Tuning a nanobody against a YCII-related protein

The target is a YCII-related domain-containing protein from Sphingobium, possibly a single domain of it.

Target sequence: MGTFVFEALDRPGMEARRLQARDLHRAYIRNTPTGMRCVLGGPLRERADGPMHGTLLVFEADNADDVRTFMANDPYQLADLFEMVTVWEWSLGLGHIVVG

Starting nanobody: EVQLVESGGGLVQAGGSLRLSCVASGITISGSLMAWYRQPPGNERDWVATIRKENTFYADSVKGRFTVSRDNAKNTLYLQMNSLEPEDTATYYCWDVNRDIWGQGTLVTVSS

Computed backbone of the complex, before any changes:
């Protein structure tokens, strides 16, 4: 069991498509397989008043490959939003994750 | 040539049921991420339900009342709507997310 960061950056011009798929994506990541949980996440923006340009999610899971496999079927991935996807191993150093 | 066509809409009393169909032609939808959306009069299009393979997902407002399903032999997506409420009044659309193809919609009116 570890903590992993899923980081994805959108292809140019994808905000409208991202908005169309957002509810599908949110429903998908709340329904994880046994042994996996999405503990926080949200869109990335270059500026607070700018368009969404990516997604960052934090998972508890057994390993990074389980996260990659799960996210291969994410609605954002299937809608072809992303130009770059990286899964990082992560350790909480400061703060506390509050899962609502 | 490629199209999605919704049908089955109509006028129904609150508490009633309807089954919507979305027939695909020119493509095979069995492997696609398919969704139902609805647009209430004068409002934005809202997500209703999603299906891919055996996995289904629902908006909170319809959970337990609506069921999405697919008949691969007929290349058709369904939305079974039970316990309808006036707030369910909308034009209902199907969407092939992988291909970004929408149907033209079917109107559902729920009277009180």
């Amino acid at each position: 069991m570890g903590t992993f960061v899923f980081e994805a950056l959108d292809r140019p011009g994808m905000e409208a498509r991202r908005l169309q798929a957002r509810d599908l994506h949110r429903a998908y990541i709340r329904n994880t397989p046994t042994g996996m949980r999405c503990v926080l996440g949200g869109p990335l923006r270059e500026r607070a008043d700018g368009p969404m340009h990516g997604t960052l999610l934090v998972f508890e899971a057994d390993n990074a490959d389980d996260v990659r496999t799960f996210m291969a079927n994410d609605p954002y991935q299937l809608a072809d939003l992303f130009e770059m996807v990286t899964v990082w191993e992560w350790s909480l150093g400061l703060g506390h994750i509050v899962v609502g | 040539e490629v199209q999605l066509v919704e049908s089955g809409g109509g006028l129904v009393q609150a508490g009633g049921s309807l089954r919507l169909s979305c027939v695909a032609s020119g493509i095979t939808i069995s492997g696609s991420l398919m969704a139902w959306y609805r647009q209430p009069p004068g409002n934005e299009r809202d997500w209703v339900a999603t299906i891919r393979k055996e996995n289904t997902f629902y908006a909170d407002s319809v959970k337990g009342r609506f069921t999405v399903s697919r008949d691969n032999a007929k290349n058709t997506l369904y939305l079974q709507m039970n316990s309808l409420e006036p707030e369910d009044t909308a034009t209902y659309y199907c969407w092939d997310v992988n291909r970004d193809i929408w149907g033209q919609g079917t109107l559902v009116t729920v009277s009180s």

The site is mostly helical: target residues R17, Q20, A21, D23, L24, A27 and Y28 form one stretch, N31 follows in a loop, and N73, P75, L78 and A79 form another. Every structure and change in binding here is predicted, not measured. Numbering is sequential along each chain, with no antibody scheme. Mutations are always in the nanobody, and each mutant is made from, and compared with, the best design so far, the incumbent.

We begin with L to F at position 33, in CDR1, and V to Y at 97, in CDR3. L33 rests on the target's L24, P75 and L78, while V97 touches A79 and hydrogen-bonds to R17 through its backbone. Predicted binding is far weaker than the incumbent's. No reliable pose emerges, and two added rings may crowd the interface.

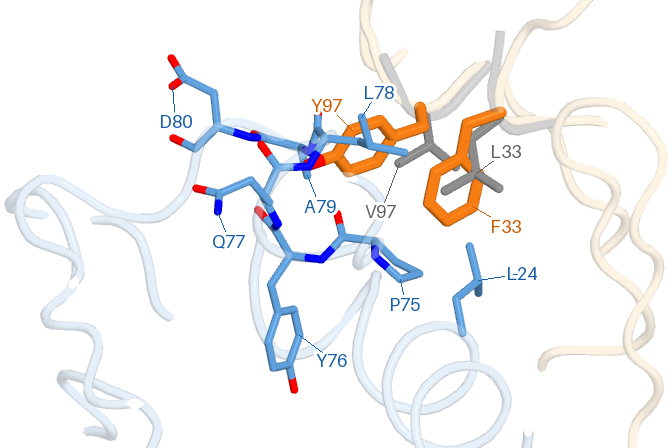
L33F and V97Y overlaid on the earlier pose near target L24, P75, L78 and A79, with old side chains gray, new ones orange and target residues blue. Dashes in these pictures mark polar contacts in a single prediction; only those that persist from model to model count as bonds in the text.

Next come V to T at 97 and D to T at 100. Both CDR3 residues meet the target's R17, D100 through a salt bridge. This mutant is expected to be much the weaker binder, and its placement is uncertain. Threonine nearly matches valine in shape but lacks aspartate's charge, so I suspect the loss of the bridge.

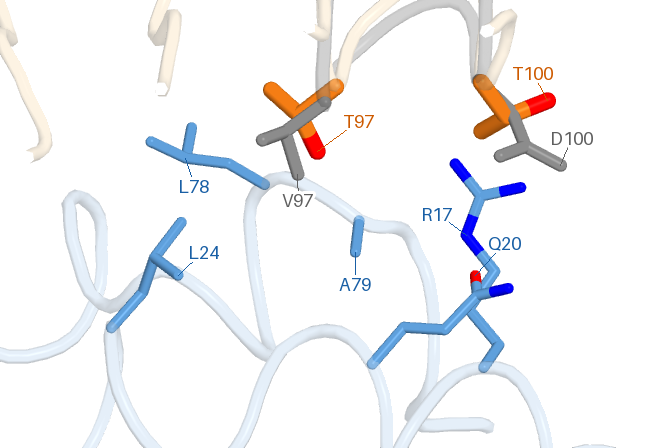
V97T and D100T overlaid near target R17, Q20 and A79.

Now take F to Y at 57, in CDR2, with D to Q at 100. F57 lies against the target's A27, Y28 and N31, and D100 pairs with R17. The pair makes a far poorer predicted binder, with no dependable pose. Again the charge facing R17 is gone, though the tyrosine could contribute too.

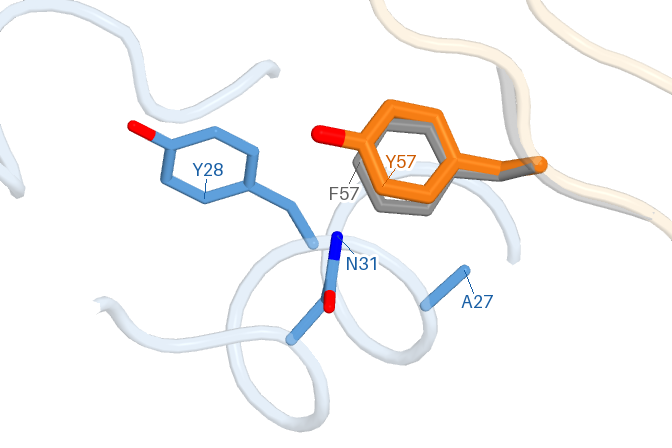
F57Y overlaid near target A27, Y28 and N31.

L to D at 33 comes with N to L at 98, a CDR3 residue that only grazes the target's R17 and L78. Computed binding falls far below the incumbent's, and the complex is ill-defined. Putting a carboxylate where leucine met the greasy L24, P75 and L78 is probably costly.

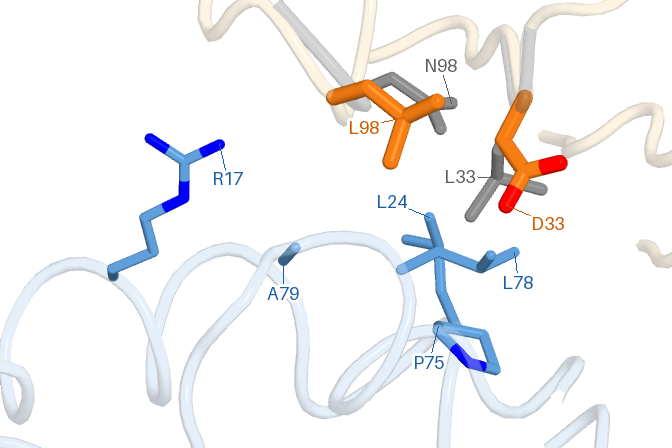
L33D and N98L overlaid near target R17, L24, P75 and L78.

Another mutant combines L to M at 33 with R to Y at 52, in CDR2, where arginine hydrogen-bonds to the target's N73 and leans on L78. It is predicted to be the weaker binder. Both replaced residues touched L78, but without a trustworthy pose I cannot assign a cause.

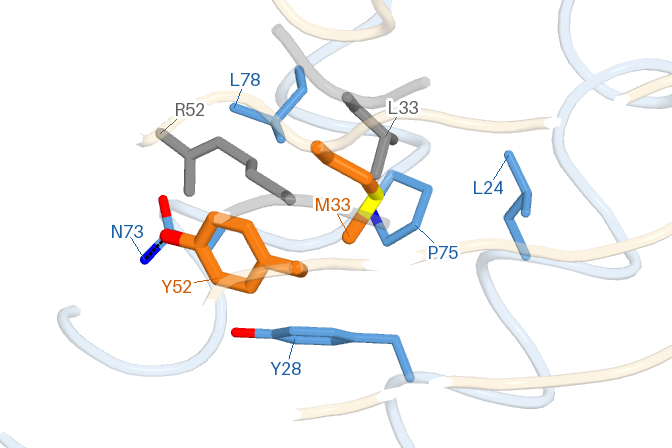
L33M and R52Y near target L24, N73, P75 and L78.

L to K at 33, on the nonpolar patch, is paired with N to M at the peripheral position 98. Together they make a poorer binder in the model, with no settled pose. Lysine's charge may suit the patch badly, although its effect is not isolated.

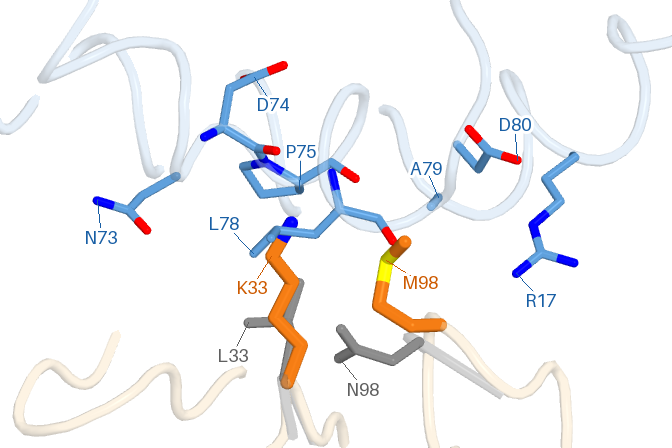
L33K and N98M overlaid near target R17, P75 and L78.

L to F at 33 returns, now with W to L at 95, in CDR3, where tryptophan covers the target's Q20 and A21. Predicted affinity is far lower than the incumbent's, and the docking is uncertain. Leucine may leave a gap against the helix, or phenylalanine may fit poorly at 33.

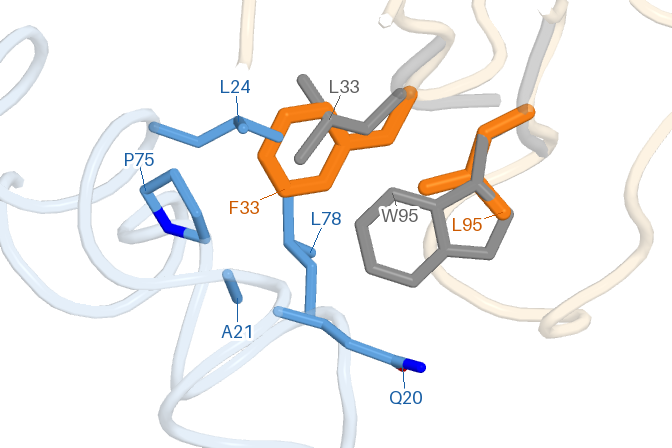
L33F and W95L overlaid near target Q20, A21, L24 and P75.

Then we have R to Y at 52 and F to S at 57, replacing the CDR2 residues that reach the target's N73 and Y28. The model rates this mutant about as good a binder as the incumbent, which stays. Y52 lies on N73 and L78 without the hydrogen bond, and S57 makes no lasting contact. Either neither original side chain is essential, or a gain offsets a loss.

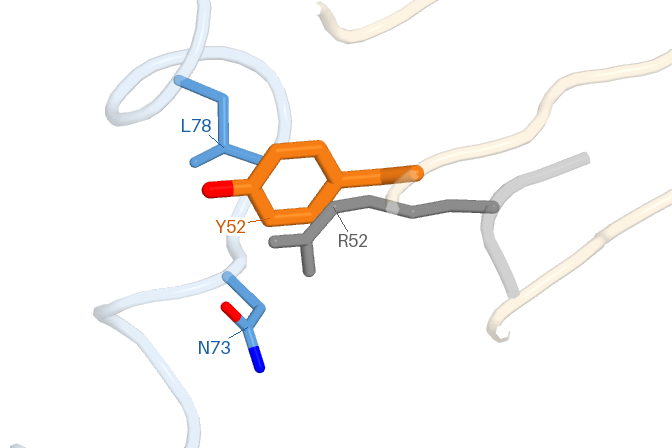
R52Y near target N73 and L78.

Also in CDR2 are T to A at 50, where threonine touches the target's L24, and R to W at 52, beside N73 and L78. These make a far better predicted binder, and both are carried forward. A50 still touches L24. W52 keeps the hydrogen bond to N73 and packs against both N73 and L78, plausibly because indole combines a donor with a broad nonpolar face. In the framework, Y37 shifts its packing from L24 to Q20, which W102 now touches too. The credit cannot be divided between the mutations.

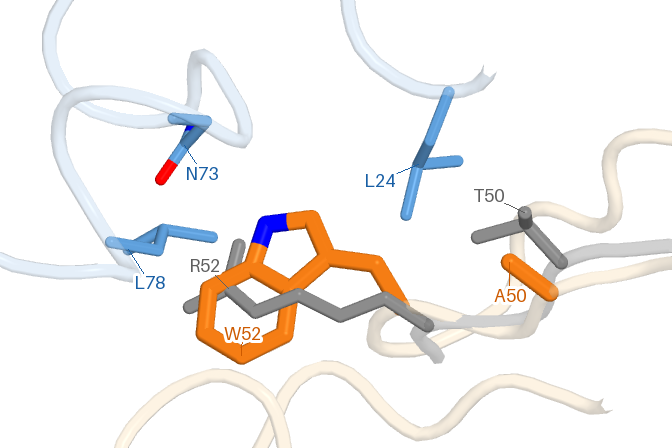
T50A and R52W near target L24, N73 and L78.

On this background come N to Y at 98, which brushes the target's L78, and D to K at 100, the partner of R17. Binding is predicted to be far weaker than the incumbent's, with no credible pose. Lysine facing arginine would turn attraction into repulsion.

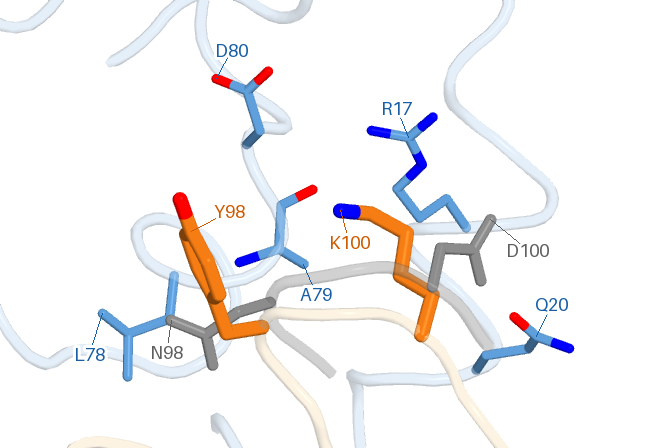
N98Y and D100K near target R17, Q20 and L78.

L to D at 33 is next combined with V to W at 97, replacing the residues on the target's nonpolar patch and on A79. This is expected to be a much weaker binder, and it has no clear placement. A buried charge or an oversized ring could each explain that.

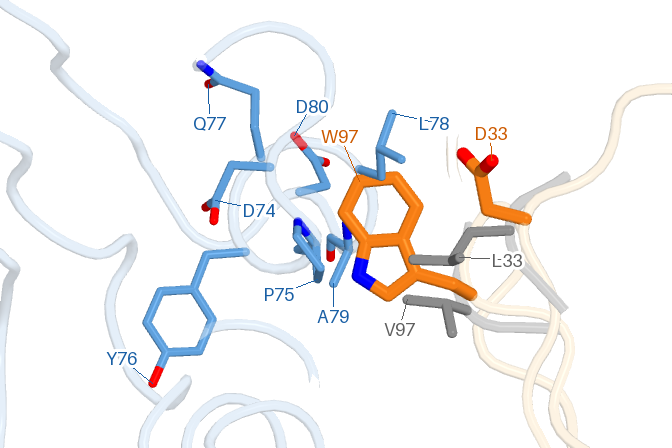
L33D and V97W overlaid near target P75, L78 and A79.

L to I at 33, facing the target's L24, P75 and L78, goes with F to W at 57, which here touches Y28. The pair makes a far poorer computed binder. With no reliable pose, contacts offer no explanation, but keeping both residues hydrophobic is evidently not enough.

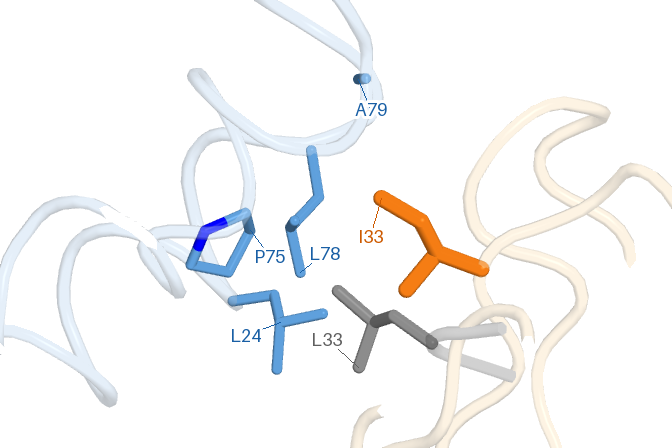
L33I near target L24, P75, L78 and A79.

Now L to M at 33, on that same patch, joins V to N at 97, beside the target's A79. Predicted binding is stronger than the incumbent's, and both mutations are kept. M33 preserves leucine's contacts, perhaps helped by its flexibility. N97 touches L24 and P75, hydrogen-bonds to the P75 backbone, and uses its own backbone to bond to R17. The nanobody's N98 settles on L78, while Y37 stops packing on Q20. Methionine fared worse alongside Y52, so its value may depend on its neighbors.

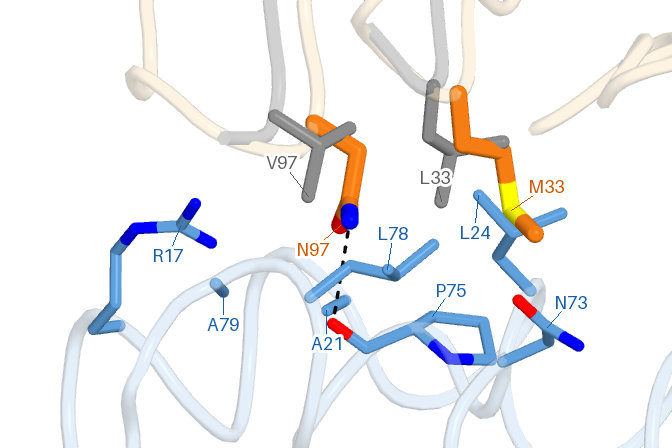
L33M and V97N near target R17, L24, P75 and L78.

In CDR3 we then have R to Y at 99, which scarcely reaches the target's R17, and D to L at 100, which lies against it. The mutant is predicted to be much the weaker binder. Y99 finds no consistent contact, and although L100 touches R17 and Q20, the nanobody loses the A50 contact with L24, the W95 contact with A21 and the N97 bond to R17. The incumbent shows no salt bridge here, so aspartate may also help through longer-range attraction or loop shape.

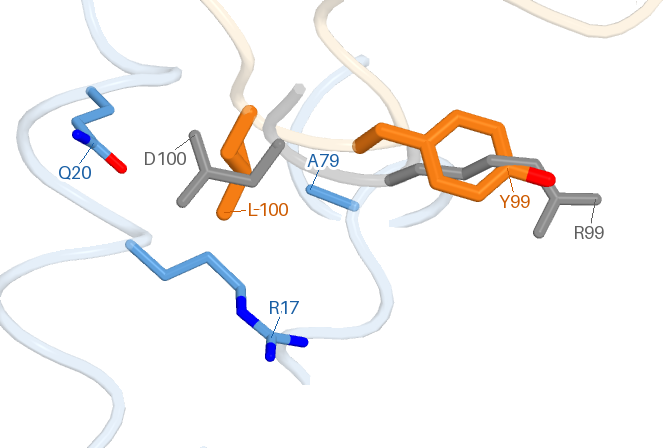
R99Y and D100L near target R17, Q20 and A79.

F to Y at 57, over the target's A27, Y28 and N31, comes with N back to V at 97, removing the amide beside P75. These make a better predicted binder and give the new incumbent. Y57 touches only Y28, V97 returns to A79 without asparagine's hydrogen bonds, and Y37 packs on Q20 again. The contacts do not readily explain the gain, but asparagine is dispensable, and the earlier drop with Y57 now looks more attributable to Q100.

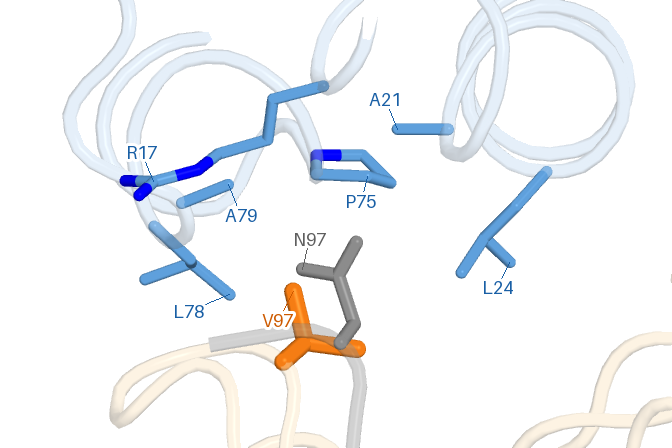
N97V near target R17, L24, P75 and A79.

Y to N at 57 and V to F at 97 replace the residues on the target's Y28 and A79. Computed binding is far weaker than the incumbent's. N57 touches A27 and hydrogen-bonds to N31. F97 spreads across R17, A21, L24 and A79, with a backbone bond to R17, and D100 bonds to Q20. Yet Y37 loses both its bond and its packing at Q20, and W95 leaves A21. The larger residue at 97 may buy its contacts by displacing these.

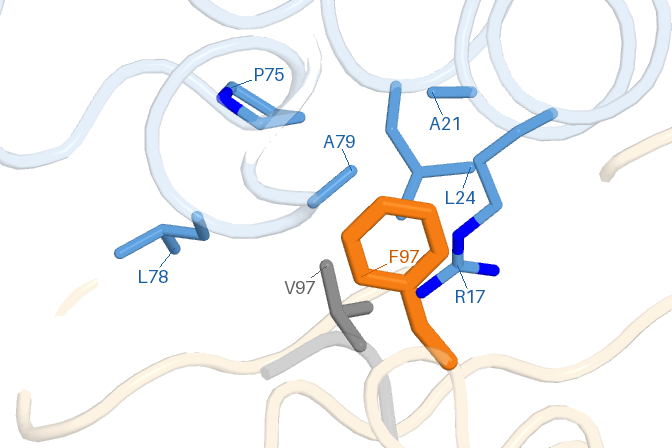
V97F near target R17, A21, L24 and A79.

The best design overall carries L33M, T50A, R52W and F57Y. It is predicted to bind far better than the starting nanobody, with a confidently modelled interface.

Final sequence: EVQLVESGGGLVQAGGSLRLSCVASGITISGSMMAWYRQPPGNERDWVAAIWKENTYYADSVKGRFTVSRDNAKNTLYLQMNSLEPEDTATYYCWDVNRDIWGQGTLVTVSS

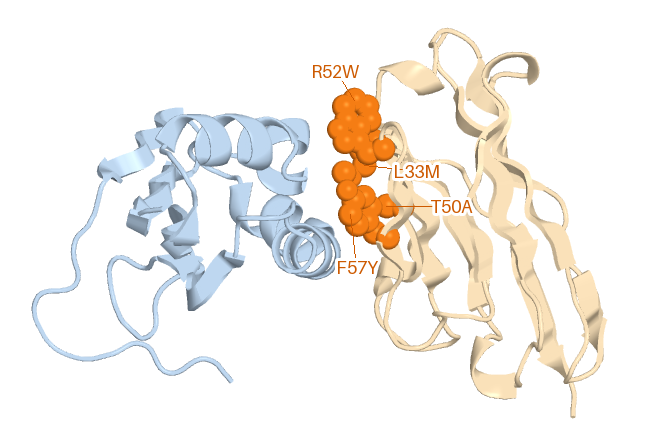
The final complex, with the target pale blue, the nanobody pale orange and side chains that differ from the start as orange spheres.

The predictions favor a close nonpolar fit around the target's L24, P75 and L78, with a polar partner for R17. On the nanobody, that means methionine or leucine at 33, alanine at 50 together with tryptophan at 52 to reach N73 and L78, a compact residue such as valine at 97, and aspartate at 100. Tyrosine at 57 sits well on Y28, though that contact seems negotiable. Y37, W95 and W102 hold the helix around Q20 and A21, and W47 covers D23, L24 and A27; of these, only W95 was mutated.

The predictions disfavor charge, phenylalanine or isoleucine at 33, aromatic rings at 97, and every replacement tried for D100. Since all mutations came in pairs, these are trends, not isolated effects, and new contacts are no guarantee of a gain when existing ones are displaced.